# Redesigning a minibinder for GlgX, swap by swap

The target was the glycogen operon protein GlgX from Amycolatopsis, or possibly one domain of it.

Target sequence: MTLDQQLRPGPGPNAGSGPNAGAEPAAAYYGGVFGWSIRRQESRLFLALEGGLCAVTLPKLTASPVLAHLSSLGSQGPSLVVPTPHGPRLAILAEADGQLLLRGSLPDDVDVLDCGALLPLPAGHHTPGAGPEWLTAPDPRHRWLPSLSAVLAGVRRRP

Starting binder: MRRSVDELSEEEYEELASVFREFLEAEFGEASEEDVRVAIERYAAYPGSDELLEALLRLREERR

A model of the two together, with the target as the first chain:
Amino acid sequence: MTLDQQLRPGPGPNAGSGPNAGAEPAAAYYGGVFGWSIRRQESRLFLALEGGLCAVTLPKLTASPVLAHLSSLGSQGPSLVVPTPHGPRLAILAEADGQLLLRGSLPDDVDVLDCGALLPLPAGHHTPGAGPEWLTAPDPRHRWLPSLSAVLAGVRRRP
Amino acid sequence: MRRSVDELSEEEYEELASVFREFLEAEFGEASEEDVRVAIERYAAYPGSDELLEALLRLREERR
């Protein structure tokens, strides 16, 4: 690689930060349709979990009871599978509801991401299984998210 | 600087439709016309969309 190629982003959606980076189709969709804060680092897109938007993450293998709980409440929203060195994790998007997760300890395998934490997003091209993938896609017609409390209640109902 | 879809020019609408159709097809394997139309409606109402839409149209004009 020449120095010029290293100093400039490659063609397409891996442009650096700034207003022009928001012209990428994926960033335009997530940011413009859902109002999400989008960050780009190299060729990756990230959701910044801020402004009341948070995520509950847990091992995908143990997530089914949580999803069933949310479905039973009519509250199921987007969930994203993220590969990690310790296996796939599910990130369930949620809206902070002021009833803080401080009301009890969480299982060791469950985390709440907020305060601007970055969640990787699918950008419309990728090898299956190599990067983040929606398990439940965001729906432009039903942008409601479960409350954080509802998701954590489902977490606590796991065996 | 909020908009409704009624305030979009035909050119603006077609560019957004092209962008969202391409992304939805690539990411989800399909792009229903209803999903595209709703996405445009939401995008047009988003307060930050004016700058993004202007950038998209500028790039298209540069490719003429």

Every structure and outcome here reflects how a prediction model saw the interface, and none was measured in a lab.

## Step 1: A to F at position 39

The calculation disfavored swapping the binder's A to F at position 39, so the starting design remained the baseline, the best design so far. In the binder's second helix, A39 had rested against target Y29 and V33. With phenylalanine, the model could not place the binder reliably, perhaps because the ring was too large for that space.

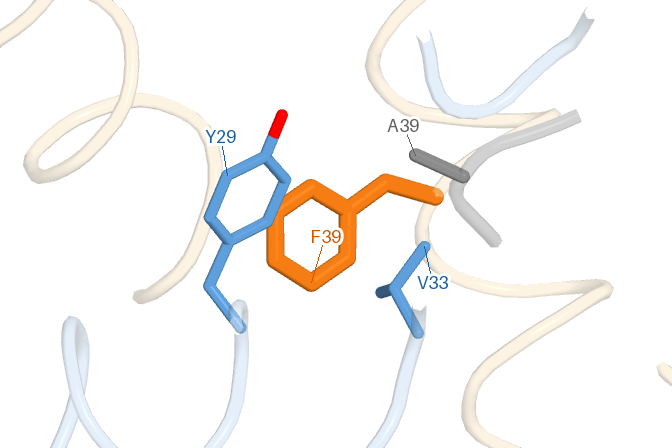
A to F at position 39, with the old side chain in gray, the new one in orange, and target Y29 and V33 in blue. Dashes in these pictures mark polar contacts in a single prediction; the text follows the consensus of the predictions, so the two can differ.

## Step 2: F to D at position 28, A to L at position 39

Together, F to D at position 28 and A to L at position 39 were disfavored. Binder F28 had packed against target W134 and A137, and the variant had no dependable pose. A charge beside those nonpolar residues could have been responsible, as could extra bulk at 39.

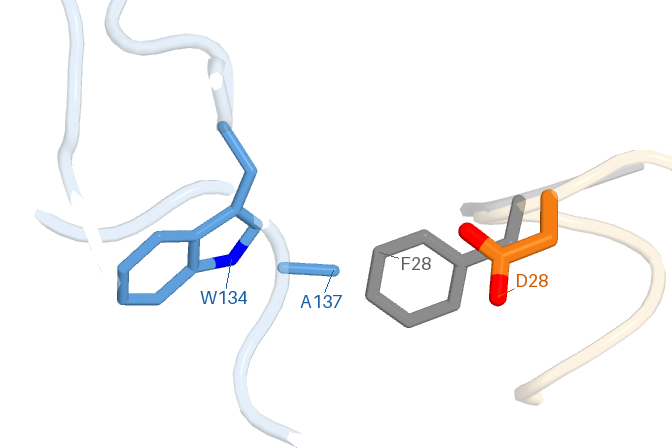
F to D at position 28, overlaid on the earlier pose beside target W134 and A137.

## Step 3: D to T at position 35, R to L at position 42

The pairing of D to T at position 35 and R to L at position 42 was favored and became the baseline. Binder position 35 traded a salt bridge with target R141 for packing on P140. Leucine at 42 gave up a hydrogen bond to the backbone of target P140 but packed against V33, P140 and R143. Removing a positive charge near R143 plausibly helped, though this step did not separate the swaps.

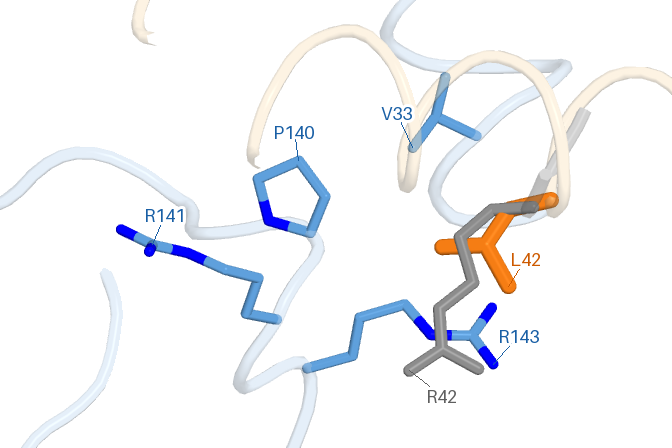
R to L at position 42, among target V33, P140, R141 and R143.

## Step 4: F to L at position 20, L to Q at position 59

Swapping F to L at position 20 and L to Q at position 59 was strongly disfavored. Binder F20 had touched target A28, Y29 and V33, while binder L59 had touched target N20. No trustworthy pose remained. Both swaps reduced the nonpolar surface available for packing, and either might explain the loss.

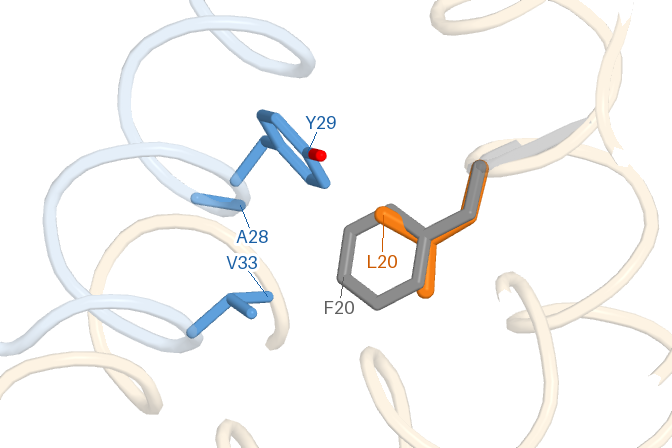
F to L at position 20, overlaid on the earlier pose with target A28, Y29 and V33.

## Step 5: F to W at position 28

On its own, F to W at position 28 was heavily disfavored by the calculation. Phenylalanine had fitted against target W134 and A137, whereas tryptophan left the binder's placement uncertain. An aromatic ring was apparently not enough here, and size or shape probably mattered too.

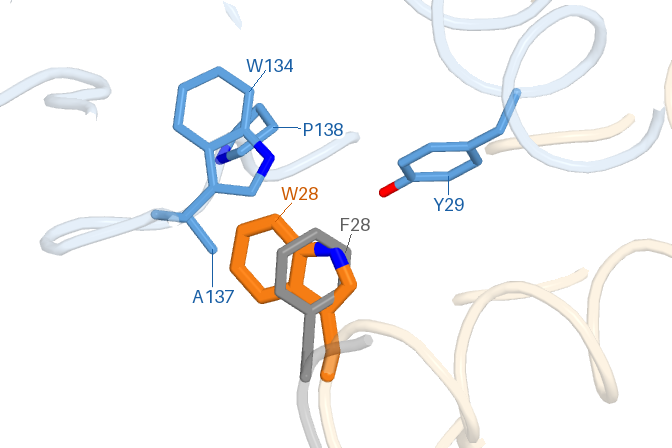
F to W at position 28, laid onto the earlier pose near target Y29, W134, A137 and P138.

## Step 6: F to I at position 28, A to W at position 39

The calculation strongly disfavored F to I at position 28 combined with A to W at position 39. It gave no convincing arrangement of the complex. Binder A39 had sat against target V33, and every larger residue tried there fared poorly. That suggested crowding, although losing the ring at 28 may also have hurt.

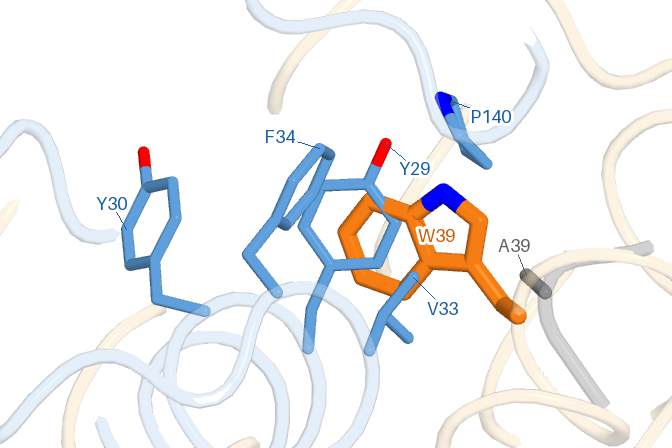
A to W at position 39, laid onto the earlier pose with target Y29, Y30, V33, F34 and P140.

## Step 7: T to D at position 35

Changing T to D at position 35, back to the starting residue, was strongly disfavored. Threonine had packed on target P140, and with aspartate the model lost confidence in the pose. Yet aspartate had formed a salt bridge with target R141 while the binder still carried R42. Its value seemed to depend on context: alongside L42, threonine was much preferred.

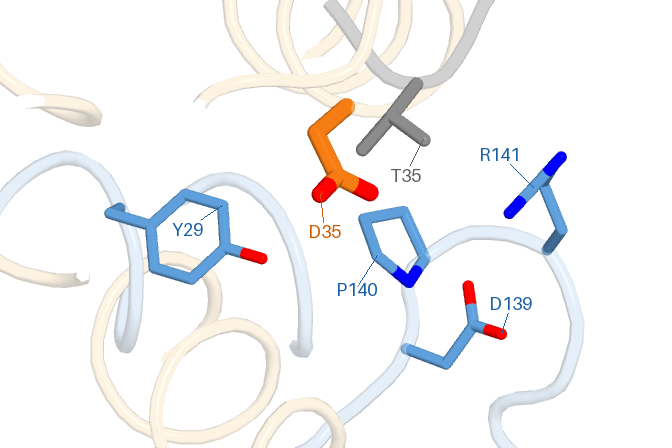
T to D at position 35, overlaid on the earlier pose by target Y29, D139, P140 and R141.

## Step 8: L to E at position 24, E to H at position 27

The swaps L to E at position 24 and E to H at position 27 were strongly favored, and both entered the baseline. Binder E24 kept the packing on target Y29 and added a hydrogen bond, a natural match between a carboxylate and tyrosine. Binder H27 packed on target P122 and A123, hydrogen bonding to the backbone of A123 as well as the old partner, G124.

The pose also shifted. Binder F28 reached target Y29 and Y30, binder T35 moved from target P140 to R141, and binder F20 left target A28. The new hydrogen bonds may have driven the gain, but neither swap was tested alone.

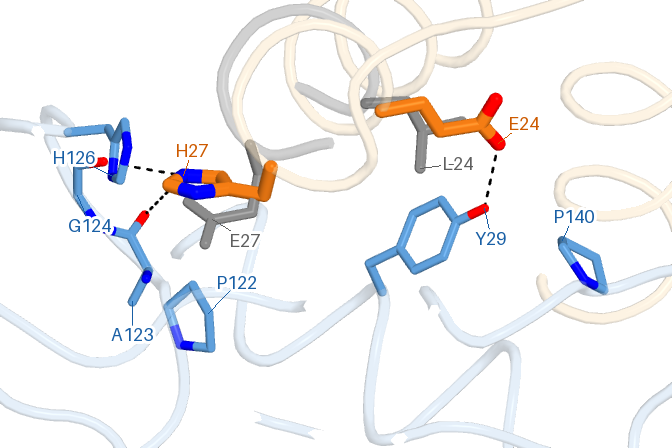
L to E at position 24 and E to H at position 27, with the old binder laid onto the new pose near target Y29, P122, A123 and G124.

## Step 9: Y to F at position 43

The calculation favored Y to F at position 43, which was carried forward. Both rings packed on target A28 and G32, so the hydroxyl looked dispensable against these small residues. As the pose shifted, binder L56 gained packing on target E24, P25 and A28, while binder F28 lost target Y30. Some of the benefit may have come from that closer fit of the third helix.

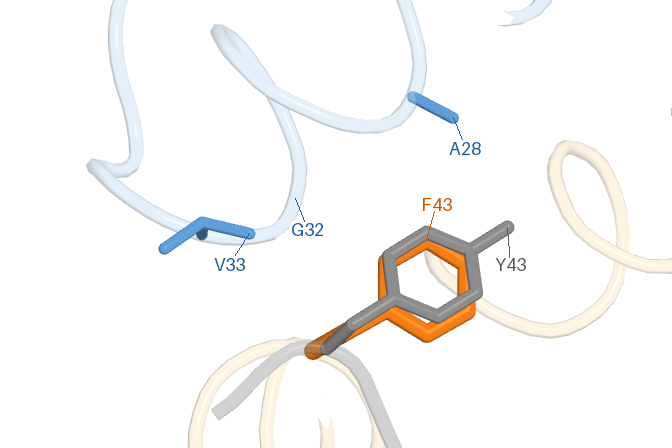
Y to F at position 43, beside target A28, G32 and V33.

## Step 10: E to R at position 54, A to L at position 55

Making E to R at position 54 with A to L at position 55 was neither favored nor disfavored, and the baseline stayed. Position 54 had no lasting target contact with either residue. Leucine at 55 packed on target E24, which alanine had only grazed, but binder L56 lost target A28, possibly canceling any gain.

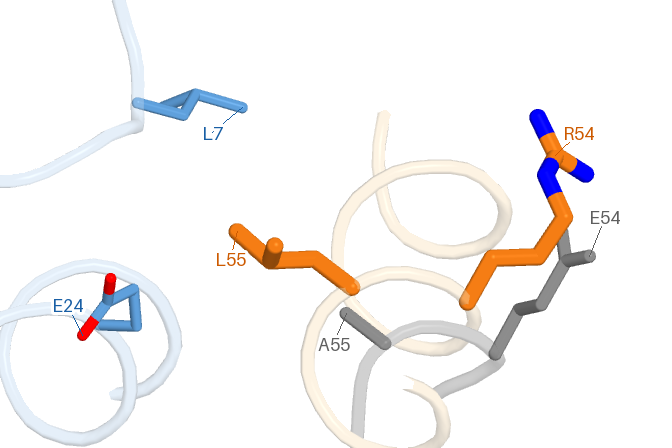
E to R at position 54 and A to L at position 55, with target L7 and E24.

## Step 11: P to R at position 47, E to A at position 62

The combination of P to R at position 47 and E to A at position 62 was disfavored. Neither original residue had steadily touched the target. Now R47 brushed target G32, A62 packed on target E24, and binder R58 formed a salt bridge with that glutamate. However, binder Y46, L52 and L56 lost contact with target G31, A28 and E24, respectively, which may have outweighed the additions.

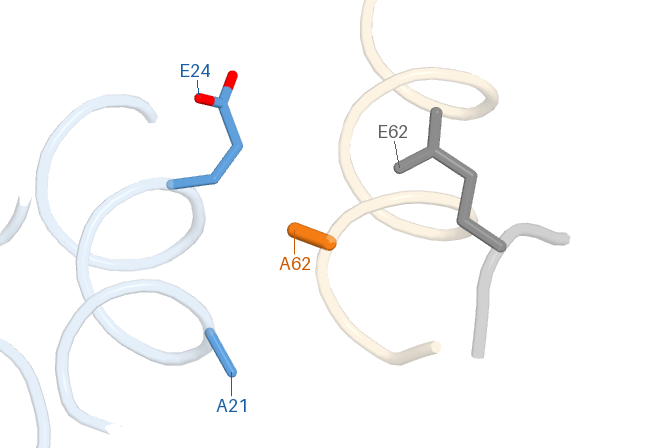
E to A at position 62, with the old binder laid onto the new pose near target A21 and E24.

## Step 12: E to R at position 51, E to A at position 62

With E to R at position 51 and E to A at position 62, the design was strongly disfavored. It had no reliable pose. Neither glutamate had made a steady target contact, so the contacts did not explain the result.

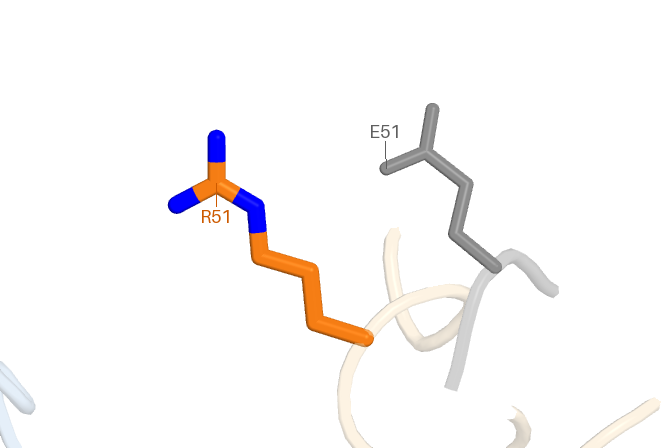
E to R at position 51, overlaid on the earlier pose with no target residue near enough to draw.

## Step 13: P to R at position 47, A to L at position 55

The calculation heavily disfavored P to R at position 47 paired with A to L at position 55. Locally, contacts grew: R47 packed on target G31 and G32 and hydrogen bonded to the G31 backbone, while L55 reached target A28. But binder V19 lost target P25, binder F20 lost target V33, and binder H27 lost its hydrogen bond to target G124. Both variants with R47 were disfavored, hinting that proline held the binder's loop in a useful shape.

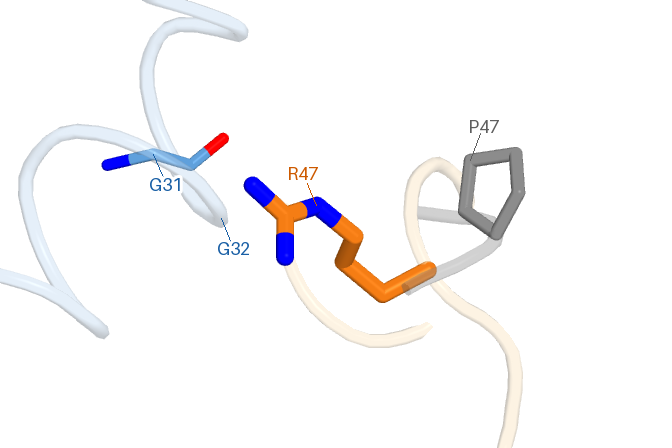
P to R at position 47, next to target G31 and G32.

## Step 14: E to A at position 62

Tried alone, E to A at position 62 left the calculation indifferent and was not kept. Neither side chain held a steady target contact. This pointed to the partner swaps at 47 and 51, alone or in combination with A62, as the likelier trouble in steps 11 and 12.

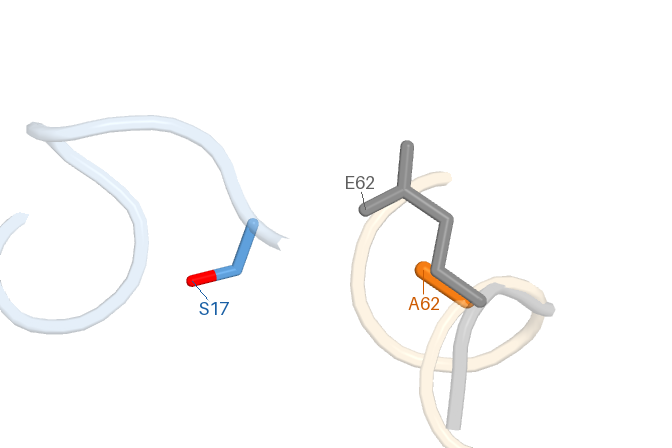
E to A at position 62, with target S17.

## Step 15: E to K at position 24, E to Q at position 62

Swapping E to K at position 24 and E to Q at position 62 was disfavored. Lysine only skimmed target Y29, where glutamate had packed and hydrogen bonded, and binder A39 lost Y29 too. Position 62 still had no steady contact and had tolerated alanine, making the lysine the more probable cause.

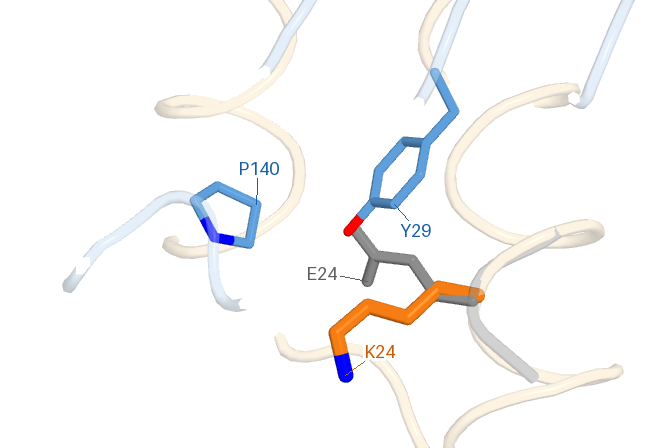
E to K at position 24, near target Y29 and P140.

## Step 16: L to R at position 42, A to E at position 55

The calculation disfavored L to R at position 42 together with A to E at position 55. Arginine regained its hydrogen bond to the backbone of target P140, but again put a positive charge near target R143. Position 55 lost its faint touch on target E24, and binder L56 lost its packing there. Repulsion between like charges was plausible at either site.

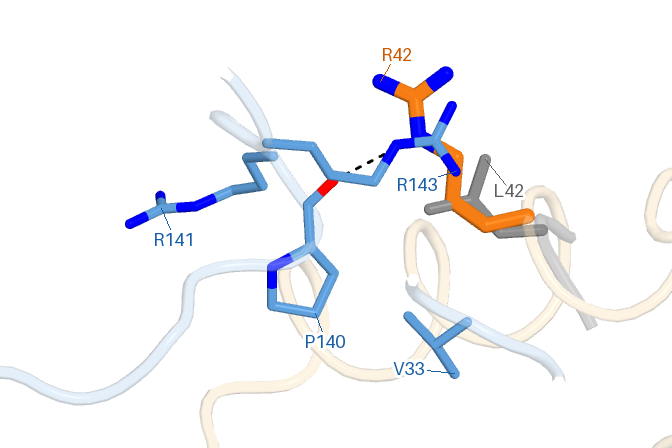
L to R at position 42, among target V33, P140, R141 and R143.

## The resulting design

The best design was the baseline from step 9, strongly favored over the start and with a confidently predicted interface. It carried L to E at position 24, E to H at position 27, D to T at position 35, R to L at position 42 and Y to F at position 43.

Final binder: MRRSVDELSEEEYEELASVFREFEEAHFGEASEETVRVAIELFAAYPGSDELLEALLRLREERR

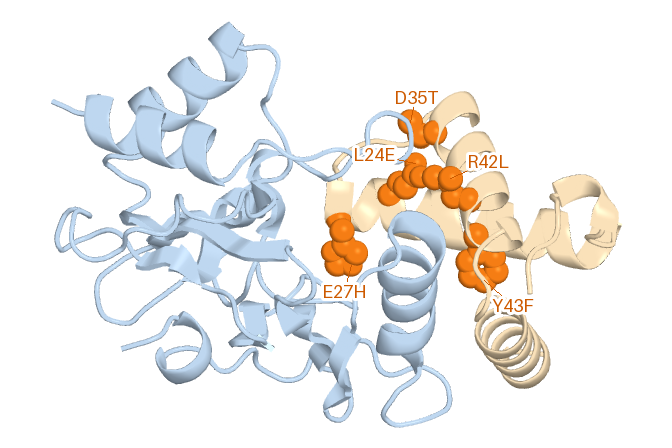
The whole final complex, with the target in pale blue, the binder in pale orange and the changed side chains as orange spheres.

## What this target wants from a binder

The predictions favored close nonpolar packing around the target helix bearing A28, Y29 and V33, supplied by binder F20, F23, F28, A39 and F43. Size seemed important: position 39 did best as alanine, and position 28, which also met target W134, as phenylalanine. Binder V19, Y46, L52, L56 and L59 extended that surface.

Among polar residues, the predictions favored glutamate at 24, hydrogen bonding to target Y29, together with histidine at 27, reaching the backbone of target G124. Facing the target loop from P140 to R143, they favored uncharged threonine at 35 paired with leucine at 42, while binder V38 packed nearby and binder E34 kept a salt bridge with target R141.

They disfavored designs with more bulk at 39, replacements for F20, F28 or P47, aspartate at 35 alongside L42, or a positive charge at 24, 42 or 51, though several of these appeared only in paired swaps. New contacts at the edge brought no predicted benefit when established ones were lost in exchange.